# Editing a minibinder against a Rhizobium NIPSNAP family protein

The binder covers a mixed surface of helices and strands on its target, a NIPSNAP family protein from Rhizobium. Aromatic side chains make up much of this surface, with charged residues alongside. The binder has 83 residues and meets the target with its second and third helices and its C-terminal tail.

Target sequence: MITCHLRYIIDAYKIAEFEDYARRWIPIVNRMGGTHHGYFLPSEGASNVAVALFSFPSFTAYEAYRNRMAADAECQATLELEAKNRSIISYERSFMRPVLG

Starting binder sequence: SEYARMSTDELERRQQELVREYRELARRGGKEADLQAILKQLRGIALVAEERHDATQDPAEQNRAHDMVPLYLQVYFAGQPTQ

Predicted structure:
Amino acid sequence: MITCHLRYIIDAYKIAEFEDYARRWIPIVNRMGGTHHGYFLPSEGASNVAVALFSFPSFTAYEAYRNRMAADAECQATLELEAKNRSIISYERSFMRPVLG
Amino acid sequence: SEYARMSTDELERRQQELVREYRELARRGGKEADLQAILKQLRGIALVAEERHDATQDPAEQNRAHDMVPLYLQVYFAGQPTQ
């Protein structure tokens, strides 16, 4: 099992747009063979940092997800909406070994 | 694949060599076909590493094999859309 960790620097004036993006993406990952652990938005601390975590059974399952999302209409619509909103300033993607309860 | 006959130490050395070669070629604007050939080799190593991770019960071997898979994913998906 492999976990994708995403750390976002977001536009603090566009938190609502980022939350909408996150709410759209959670079910997409879940229907494409992953398990989404959620997005974590700013509360106390840095006003512009968000985190997301989701897991796949294998790296080949993650590859299949990435290839499938490229052709998926809902994924494309979500990416197009974010391209208009520009709520994400930058991000870092890393992969981790999960220990889950 | 040829990687299935290699020890984990040999796979790590080969992976490190291929990542260095990929990054150097990418930095100097190398041909896409050459970059893809290196990625295919890195993917072949990642497949063997994941199989060994799943087959062993030794935590040290699990961690070692697991670390080789994220490096391939980081190289292949660098600069692609986030989720």
């Amino acid at each position: 099992m492999i976990t994708c960790h995403l750390r976002y620097i977001i536009d603090a004036y566009k938190i609502a747009e980022f939350e909408d993006y996150a709410r759209r993406w959670i079910p997409i990952v879940n229907r494409m063979g992953g398990t989404h652990h959620g997005y974590f938005l700013p509360s106390e601390g840095a006003s512009n940092v968000a985190v997301a975590l989701f897991s796949f059974p294998s790296f080949t399952a993650y590859e299949a997800y990435r290839n499938r999302m490229a052709a998926d209409a809902e994924c494309q619509a979500t990416l197009e909406l974010e391209a208009k909103n520009r709520s994400i300033i930058s991000y870092e993607r890393s992969f981790m070994r999960p220990v889950l309860g | 694949s040829e990687y299935a006959r290699m020890s984990t130490d040999e796979l790590e050395r080969r992976q490190q060599e291929l990542v260095r070669e990929y990054r150097e070629l990418a930095r100097r604007g190398g041909k896409e076909a050459d970059l893809q050939a290196i990625l295919k080799q890195l993917r072949g190593i990642a497949l063997v590493a994941e199989e060994r991770h799943d087959a062993t019960q030794d935590p040290a071997e699990q961690n070692r094999a697991h670390d080789m898979v994220p490096l391939y994913l980081q190289v292949y998906f660098a600069g692609q859309p986030t989720q």

In the starting complex, both binder helices lie against target Phe59, near Glu63. The third helix also reaches target Phe95 and Arg97, while the tail extends toward target Tyr8, Tyr21, Trp25 and Tyr91.

All structures and outcomes here are computed rather than measured, and real binding may differ. Each trial is compared with the parent, the best design up to that point.

## Trial 1: proline 70 to alanine and threonine 82 to serine

If proline 70 to alanine and threonine 82 to serine are introduced together, binding is predicted to improve. In the binder's third helix, Ala70 touches target Phe95 as the proline does. In the tail, Ser82 stays against target Tyr91 but loses the threonine's contacts with Tyr8 and its backbone hydrogen bond to Tyr21. Binder His66 shifts from target Met1 toward Ile2 and Met96.

Removing a proline may steady the helix, although neither edit can be credited separately. Both are carried forward.

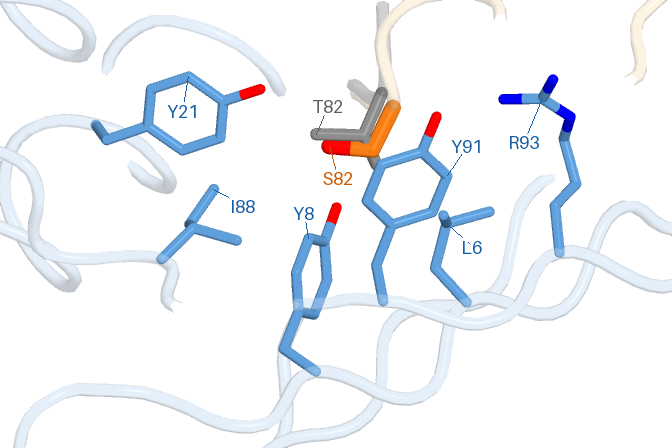
Threonine 82 to serine near target Tyr8, Tyr21 and Tyr91, with the old side chain in gray, the new one in orange and target residues in blue. Here and below, any dashes link polar atoms that lie close in one sampled model; the discussion ignores those that don't recur across predictions.

## Trial 2: alanine 70 to glutamine

The alanine 70 to glutamine variant is predicted to lose affinity. Gln70 keeps the contact with target Phe95 and adds a hydrogen bond to its backbone, so the contacts do not explain the loss. A long polar side chain may be costly to confine here. The parent keeps alanine.

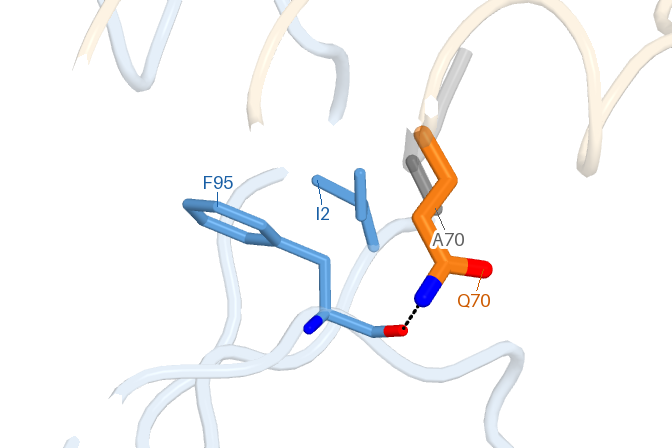
Alanine 70 to glutamine, with target Ile2 and Phe95.

## Trial 3: leucine 47 to isoleucine and leucine 73 to valine

For leucine 47 to isoleucine combined with leucine 73 to valine, the predicted consequence is weaker binding. Ile47, in the second helix, still meets target Phe59. Val73, in the third, retains the leucine's contacts with target Ile2, Phe59 and Phe95 and adds Tyr62, while binder His66 loses touch with Ile2.

Both new side chains branch close to the backbone, which generally suits helices less well, but this trial cannot assign the loss to either. Neither is kept.

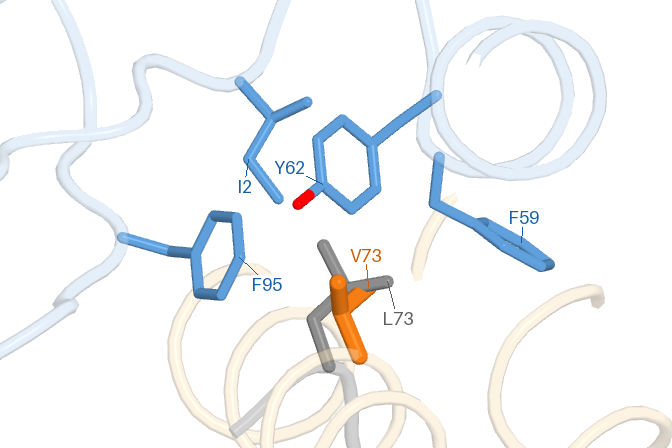
Leucine 73 to valine, with target Ile2, Phe59, Tyr62 and Phe95.

## Trial 4: arginine 43 to alanine

If arginine 43 to alanine is introduced, binding is expected to weaken. From the second helix, Arg43 lies against target Phe59 and forms a salt bridge with target Glu63. Alanine makes no lasting contact with the target. Binder Ser82 gains a backbone hydrogen bond to target Tyr21, but this apparently does not make up for the lost packing and charge pair. Arginine stays.

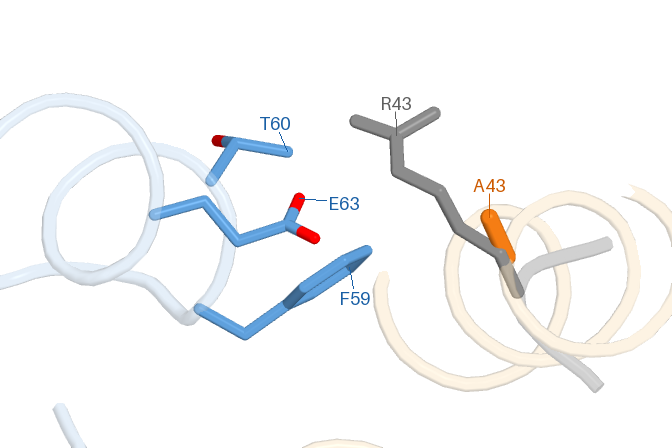
Arginine 43 to alanine, with target Phe59, Thr60 and Glu63.

## Trial 5: leucine 73 to isoleucine

The leucine 73 to isoleucine variant is predicted to lose a great deal of affinity. Ile73 still touches target Phe59 and Phe95, but exchanges Ile2 for Tyr62. In the tail, binder Gln83 loses a hydrogen bond to target Arg66.

These modest changes do not readily explain so large a drop. Together with the valine variant, the result suggests that branching near the backbone fits this position poorly. Leucine is retained.

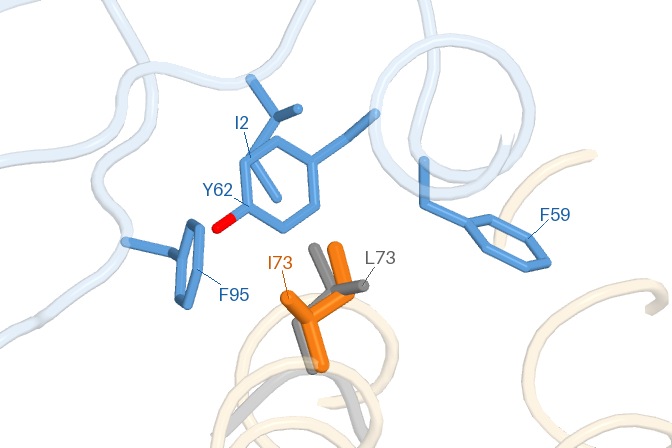
Leucine 73 to isoleucine, with target Ile2, Phe59, Tyr62 and Phe95.

## Trial 6: leucine 73 to glutamine and glutamine 74 to threonine

With leucine 73 to glutamine and glutamine 74 to threonine, predicted binding is far weaker. In the parent, both binder residues rest against target Phe95, and Leu73 also reaches Ile2 and Phe59. The variant cannot be placed reliably on the target, so its contacts are unknown. A polar amide within this hydrophobic cluster is a plausible cause, though the threonine may contribute. Both edits are dropped.

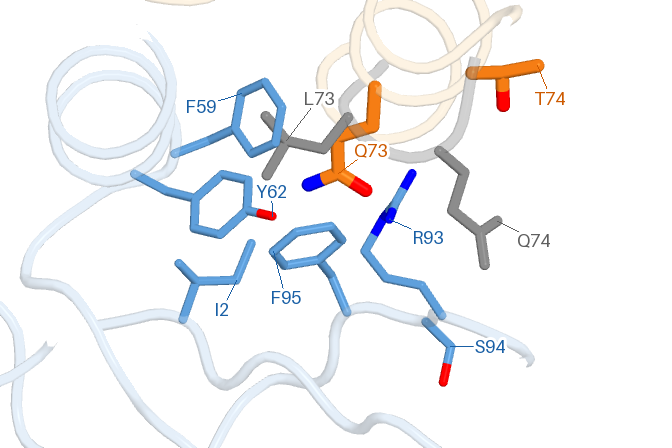
Leucine 73 to glutamine and glutamine 74 to threonine, with target Ile2, Phe59, Tyr62 and Phe95.

## Trial 7: leucine 47 to isoleucine

If leucine 47 to isoleucine is introduced alone, binding is predicted to stay about the same. Either side chain offers a hydrophobic surface to target Phe59. This tolerance points to Val73 as the likelier source of the loss in trial 3. The parent is unchanged.

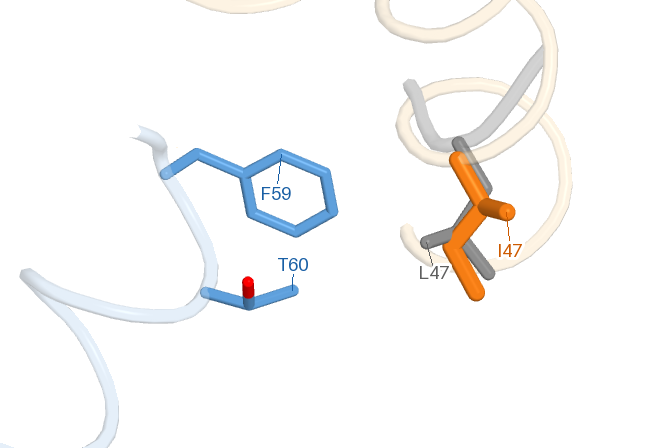
Leucine 47 to isoleucine, with target Phe59 and Thr60.

## Trial 8: histidine 66 to methionine

The histidine 66 to methionine variant is expected to keep roughly the parent's affinity. In the third helix, binder His66 touches target Ile2, Met96 and Arg97 and hydrogen bonds to the backbone of the latter two. Methionine keeps only the packing against Ile2 and Arg97. The hydrogen bonds therefore seem dispensable when a nonpolar side chain takes their place. The edit is not carried forward.

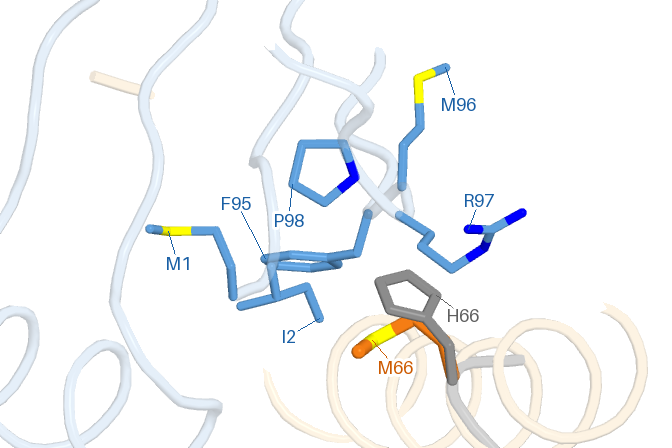
Histidine 66 to methionine, with target Ile2, Met96 and Arg97.

## Trial 9: histidine 66 to phenylalanine

For histidine 66 to phenylalanine, the predicted consequence is stronger binding. Binder Phe66 also gives up the hydrogen bonds, but it keeps contact with target Ile2, Met96 and Arg97 and extends to Phe95. A broad nonpolar ring probably covers this patch more fully than histidine or methionine. The variant becomes the parent.

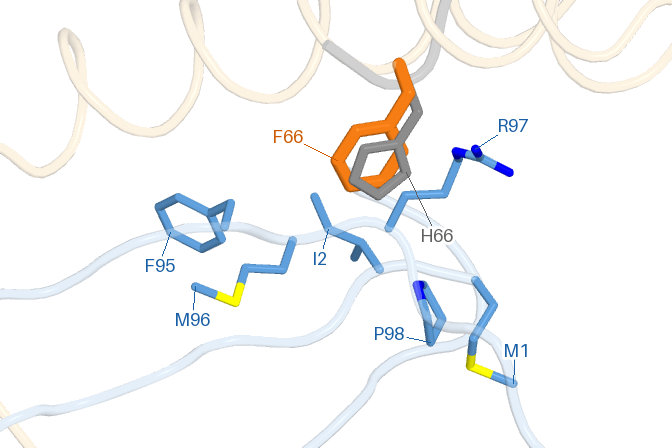
Histidine 66 to phenylalanine, with target Ile2, Phe95, Met96 and Arg97.

## Trial 10: valine 69 to glutamate and tyrosine 72 to methionine

If valine 69 to glutamate and tyrosine 72 to methionine are introduced, binding is predicted to weaken. Both third-helix positions still touch target Phe59, but Met72 lacks the tyrosine's packing and hydrogen bond with target Glu63. Binder Phe66 and Gln74 also lose contact with target Phe95.

The missing hydroxyl and the new charge beside an aromatic ring could each be responsible. Neither edit is kept.

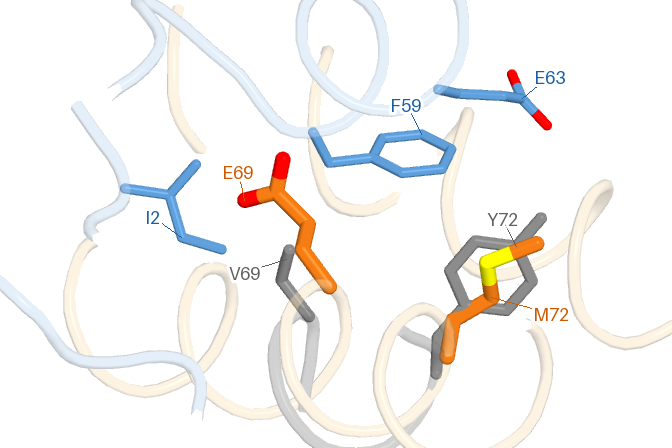
Valine 69 to glutamate and tyrosine 72 to methionine, with target Ile2, Phe59 and Glu63.

## Trial 11: arginine 43 to leucine and glutamate 50 to lysine

The variant with arginine 43 to leucine and glutamate 50 to lysine is predicted to lose affinity. Leu43 makes no stable contact, giving up the salt bridge to target Glu63. Lys50 forms its own salt bridge there and hydrogen bonds to target Thr60, but loses the glutamate's packing against Ser58 and Phe59 and its hydrogen bond to the Phe59 backbone.

Binder Ala46 and Leu47 leave target Phe59 while binder His53 and Phe66 reach it, suggesting that the helices shift. The relocated salt bridge does not appear to compensate, and the parent stands.

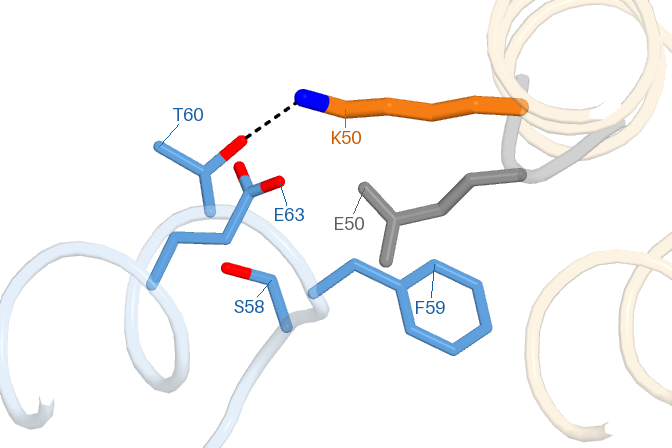
Glutamate 50 to lysine, with target Ser58, Phe59, Thr60 and Glu63.

## Trial 12: phenylalanine 66 to histidine and serine 82 to threonine

With phenylalanine 66 to histidine and serine 82 to threonine, both returns to starting residues, predicted binding worsens. Binder His66 recovers its hydrogen bonds to the target backbone but loses Phe95. Thr82 adds a hydrogen bond to target Tyr8, while binder Gln83 loses one to target Arg66. Given trial 9, removing the phenylalanine could account for the result, leaving the threonine's effect unresolved. Neither edit is adopted.

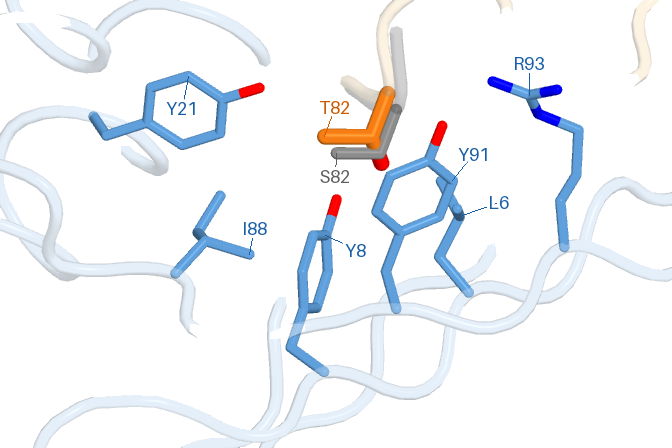
Serine 82 to threonine, with target Tyr8, Tyr21 and Tyr91.

## Trial 13: tyrosine 76 to lysine

If tyrosine 76 to lysine is introduced, binding is predicted to improve. Tyr76, in the third helix, has no persistent contact with the target, whereas lysine forms a salt bridge with target Glu63. Binder Leu73 also gains target Tyr62 and binder Pro81 gains target Leu79, while binder Gln83 leaves target Phe54.

The benefit probably comes from adding a complementary charge at an unused position while binder Arg43 stays in place. Lys76 is carried forward.

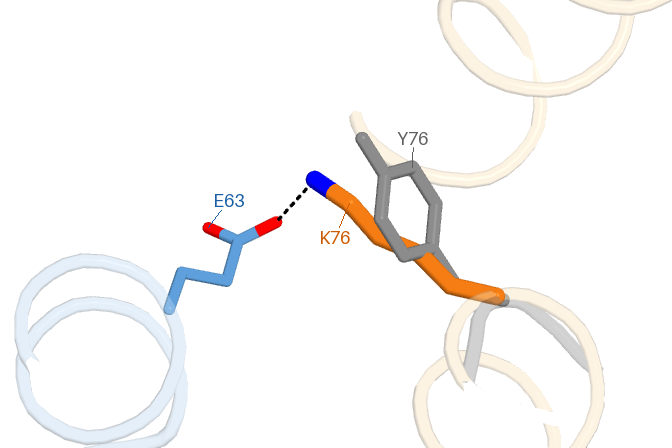
Tyrosine 76 to lysine, with target Glu63.

## Trial 14: phenylalanine 66 to arginine

The phenylalanine 66 to arginine variant is predicted to suffer a large loss of affinity. The new binder arginine no longer touches target Ile2, Phe95 or Met96, and it brings a positive charge close to target Arg97. Repulsion and lost hydrophobic packing probably act together. The parent keeps phenylalanine.

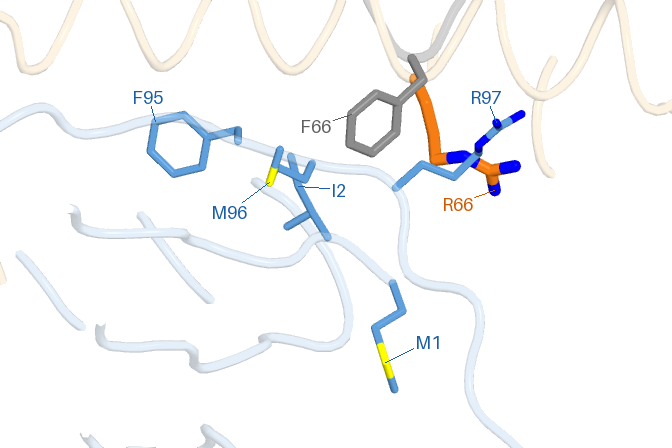
Phenylalanine 66 to arginine, with target Ile2, Phe95, Met96 and Arg97.

## Trial 15: glutamine 83 to aspartate

For glutamine 83 to aspartate, predicted binding holds about level. At the end of the tail, Gln83 lies against target Trp25, Tyr65 and Met69 and hydrogen bonds to target Arg66. Aspartate forms salt bridges with target Arg66 and Arg93, hydrogen bonds to Tyr65 and touches Phe54, but loses Met69 and a backbone hydrogen bond to Tyr8.

The cost of shielding a charge from water among aromatic residues may offset the new pairings. The parent retains glutamine.

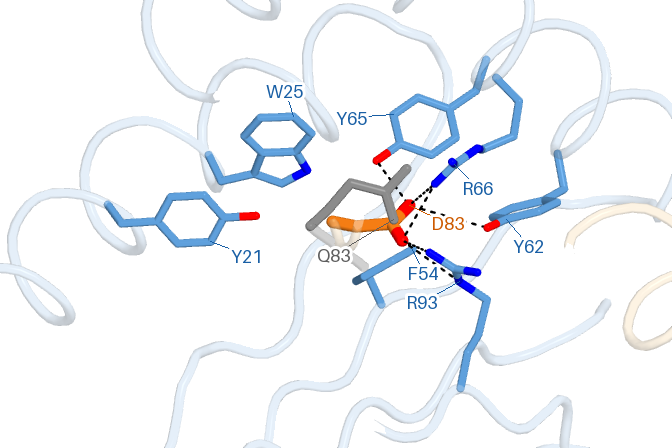
Glutamine 83 to aspartate, with target Trp25, Tyr65, Arg66 and Arg93.

## Trial 16: asparagine 63 to tyrosine and phenylalanine 66 to glutamine

If asparagine 63 to tyrosine and phenylalanine 66 to glutamine are introduced, binding is expected to weaken. Binder Tyr63, in the third helix, keeps the asparagine's hydrogen bond to target Arg97 and also lies against it. Binder Gln66 touches only Arg97, leaving target Ile2, Phe95 and Met96, and the hydrogen bonds of binder Gln83 rearrange. The loss fits a preference for nonpolar bulk at binder position 66, although the edits are not separated. Both are discarded.

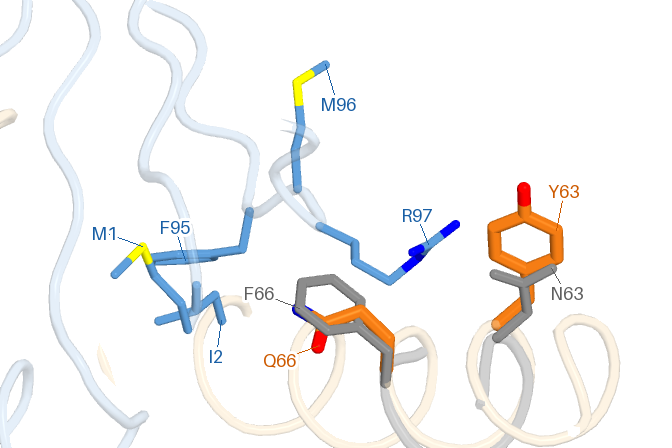
Asparagine 63 to tyrosine and phenylalanine 66 to glutamine, with target Ile2, Phe95, Met96 and Arg97.

## The final design

The best design comes from trial 13 and carries proline 70 to alanine, threonine 82 to serine, histidine 66 to phenylalanine and tyrosine 76 to lysine. It is predicted to bind far better than the starting design, and its interface is modelled with confidence.

Final binder sequence: SEYARMSTDELERRQQELVREYRELARRGGKEADLQAILKQLRGIALVAEERHDATQDPAEQNRAFDMVALYLQVKFAGQPSQ

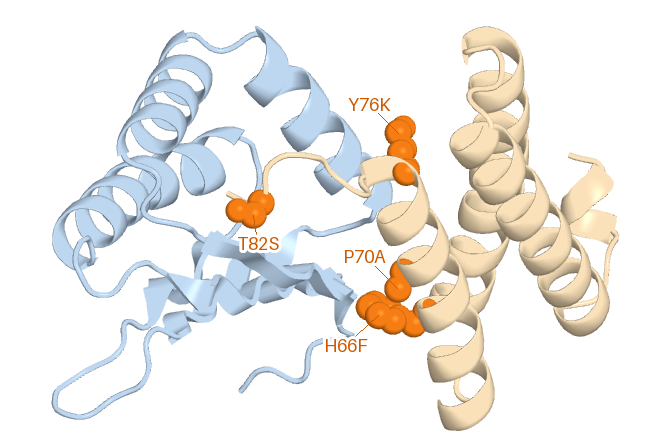
The final complex, with the target in pale blue, the binder in pale orange and side chains that differ from the start as orange spheres.

## What the target wants from a binder

The predictions favor close hydrophobic packing around target Phe59 and Phe95. Binder position 73, which touches both, does best with leucine, while position 47 accepts leucine or isoleucine. Binder position 66 favors phenylalanine against target Ile2, Phe95, Met96 and Arg97.

Around target Glu63, the predictions favor positive charges from binder Arg43 and Lys76. Binder Glu50, Val69 and Tyr72 are best retained, although each is changed only alongside another edit. Alanine at binder position 70 and serine at 82 are favored as a pair, and the tail can end in glutamine or aspartate.

The predictions argue against isoleucine, and probably valine or glutamine, at binder position 73, against glutamine at 70, against removing Arg43, and against a positive charge at binder position 66 beside target Arg97. They favor keeping the hydrophobic packing intact over trading it for extra hydrogen bonds.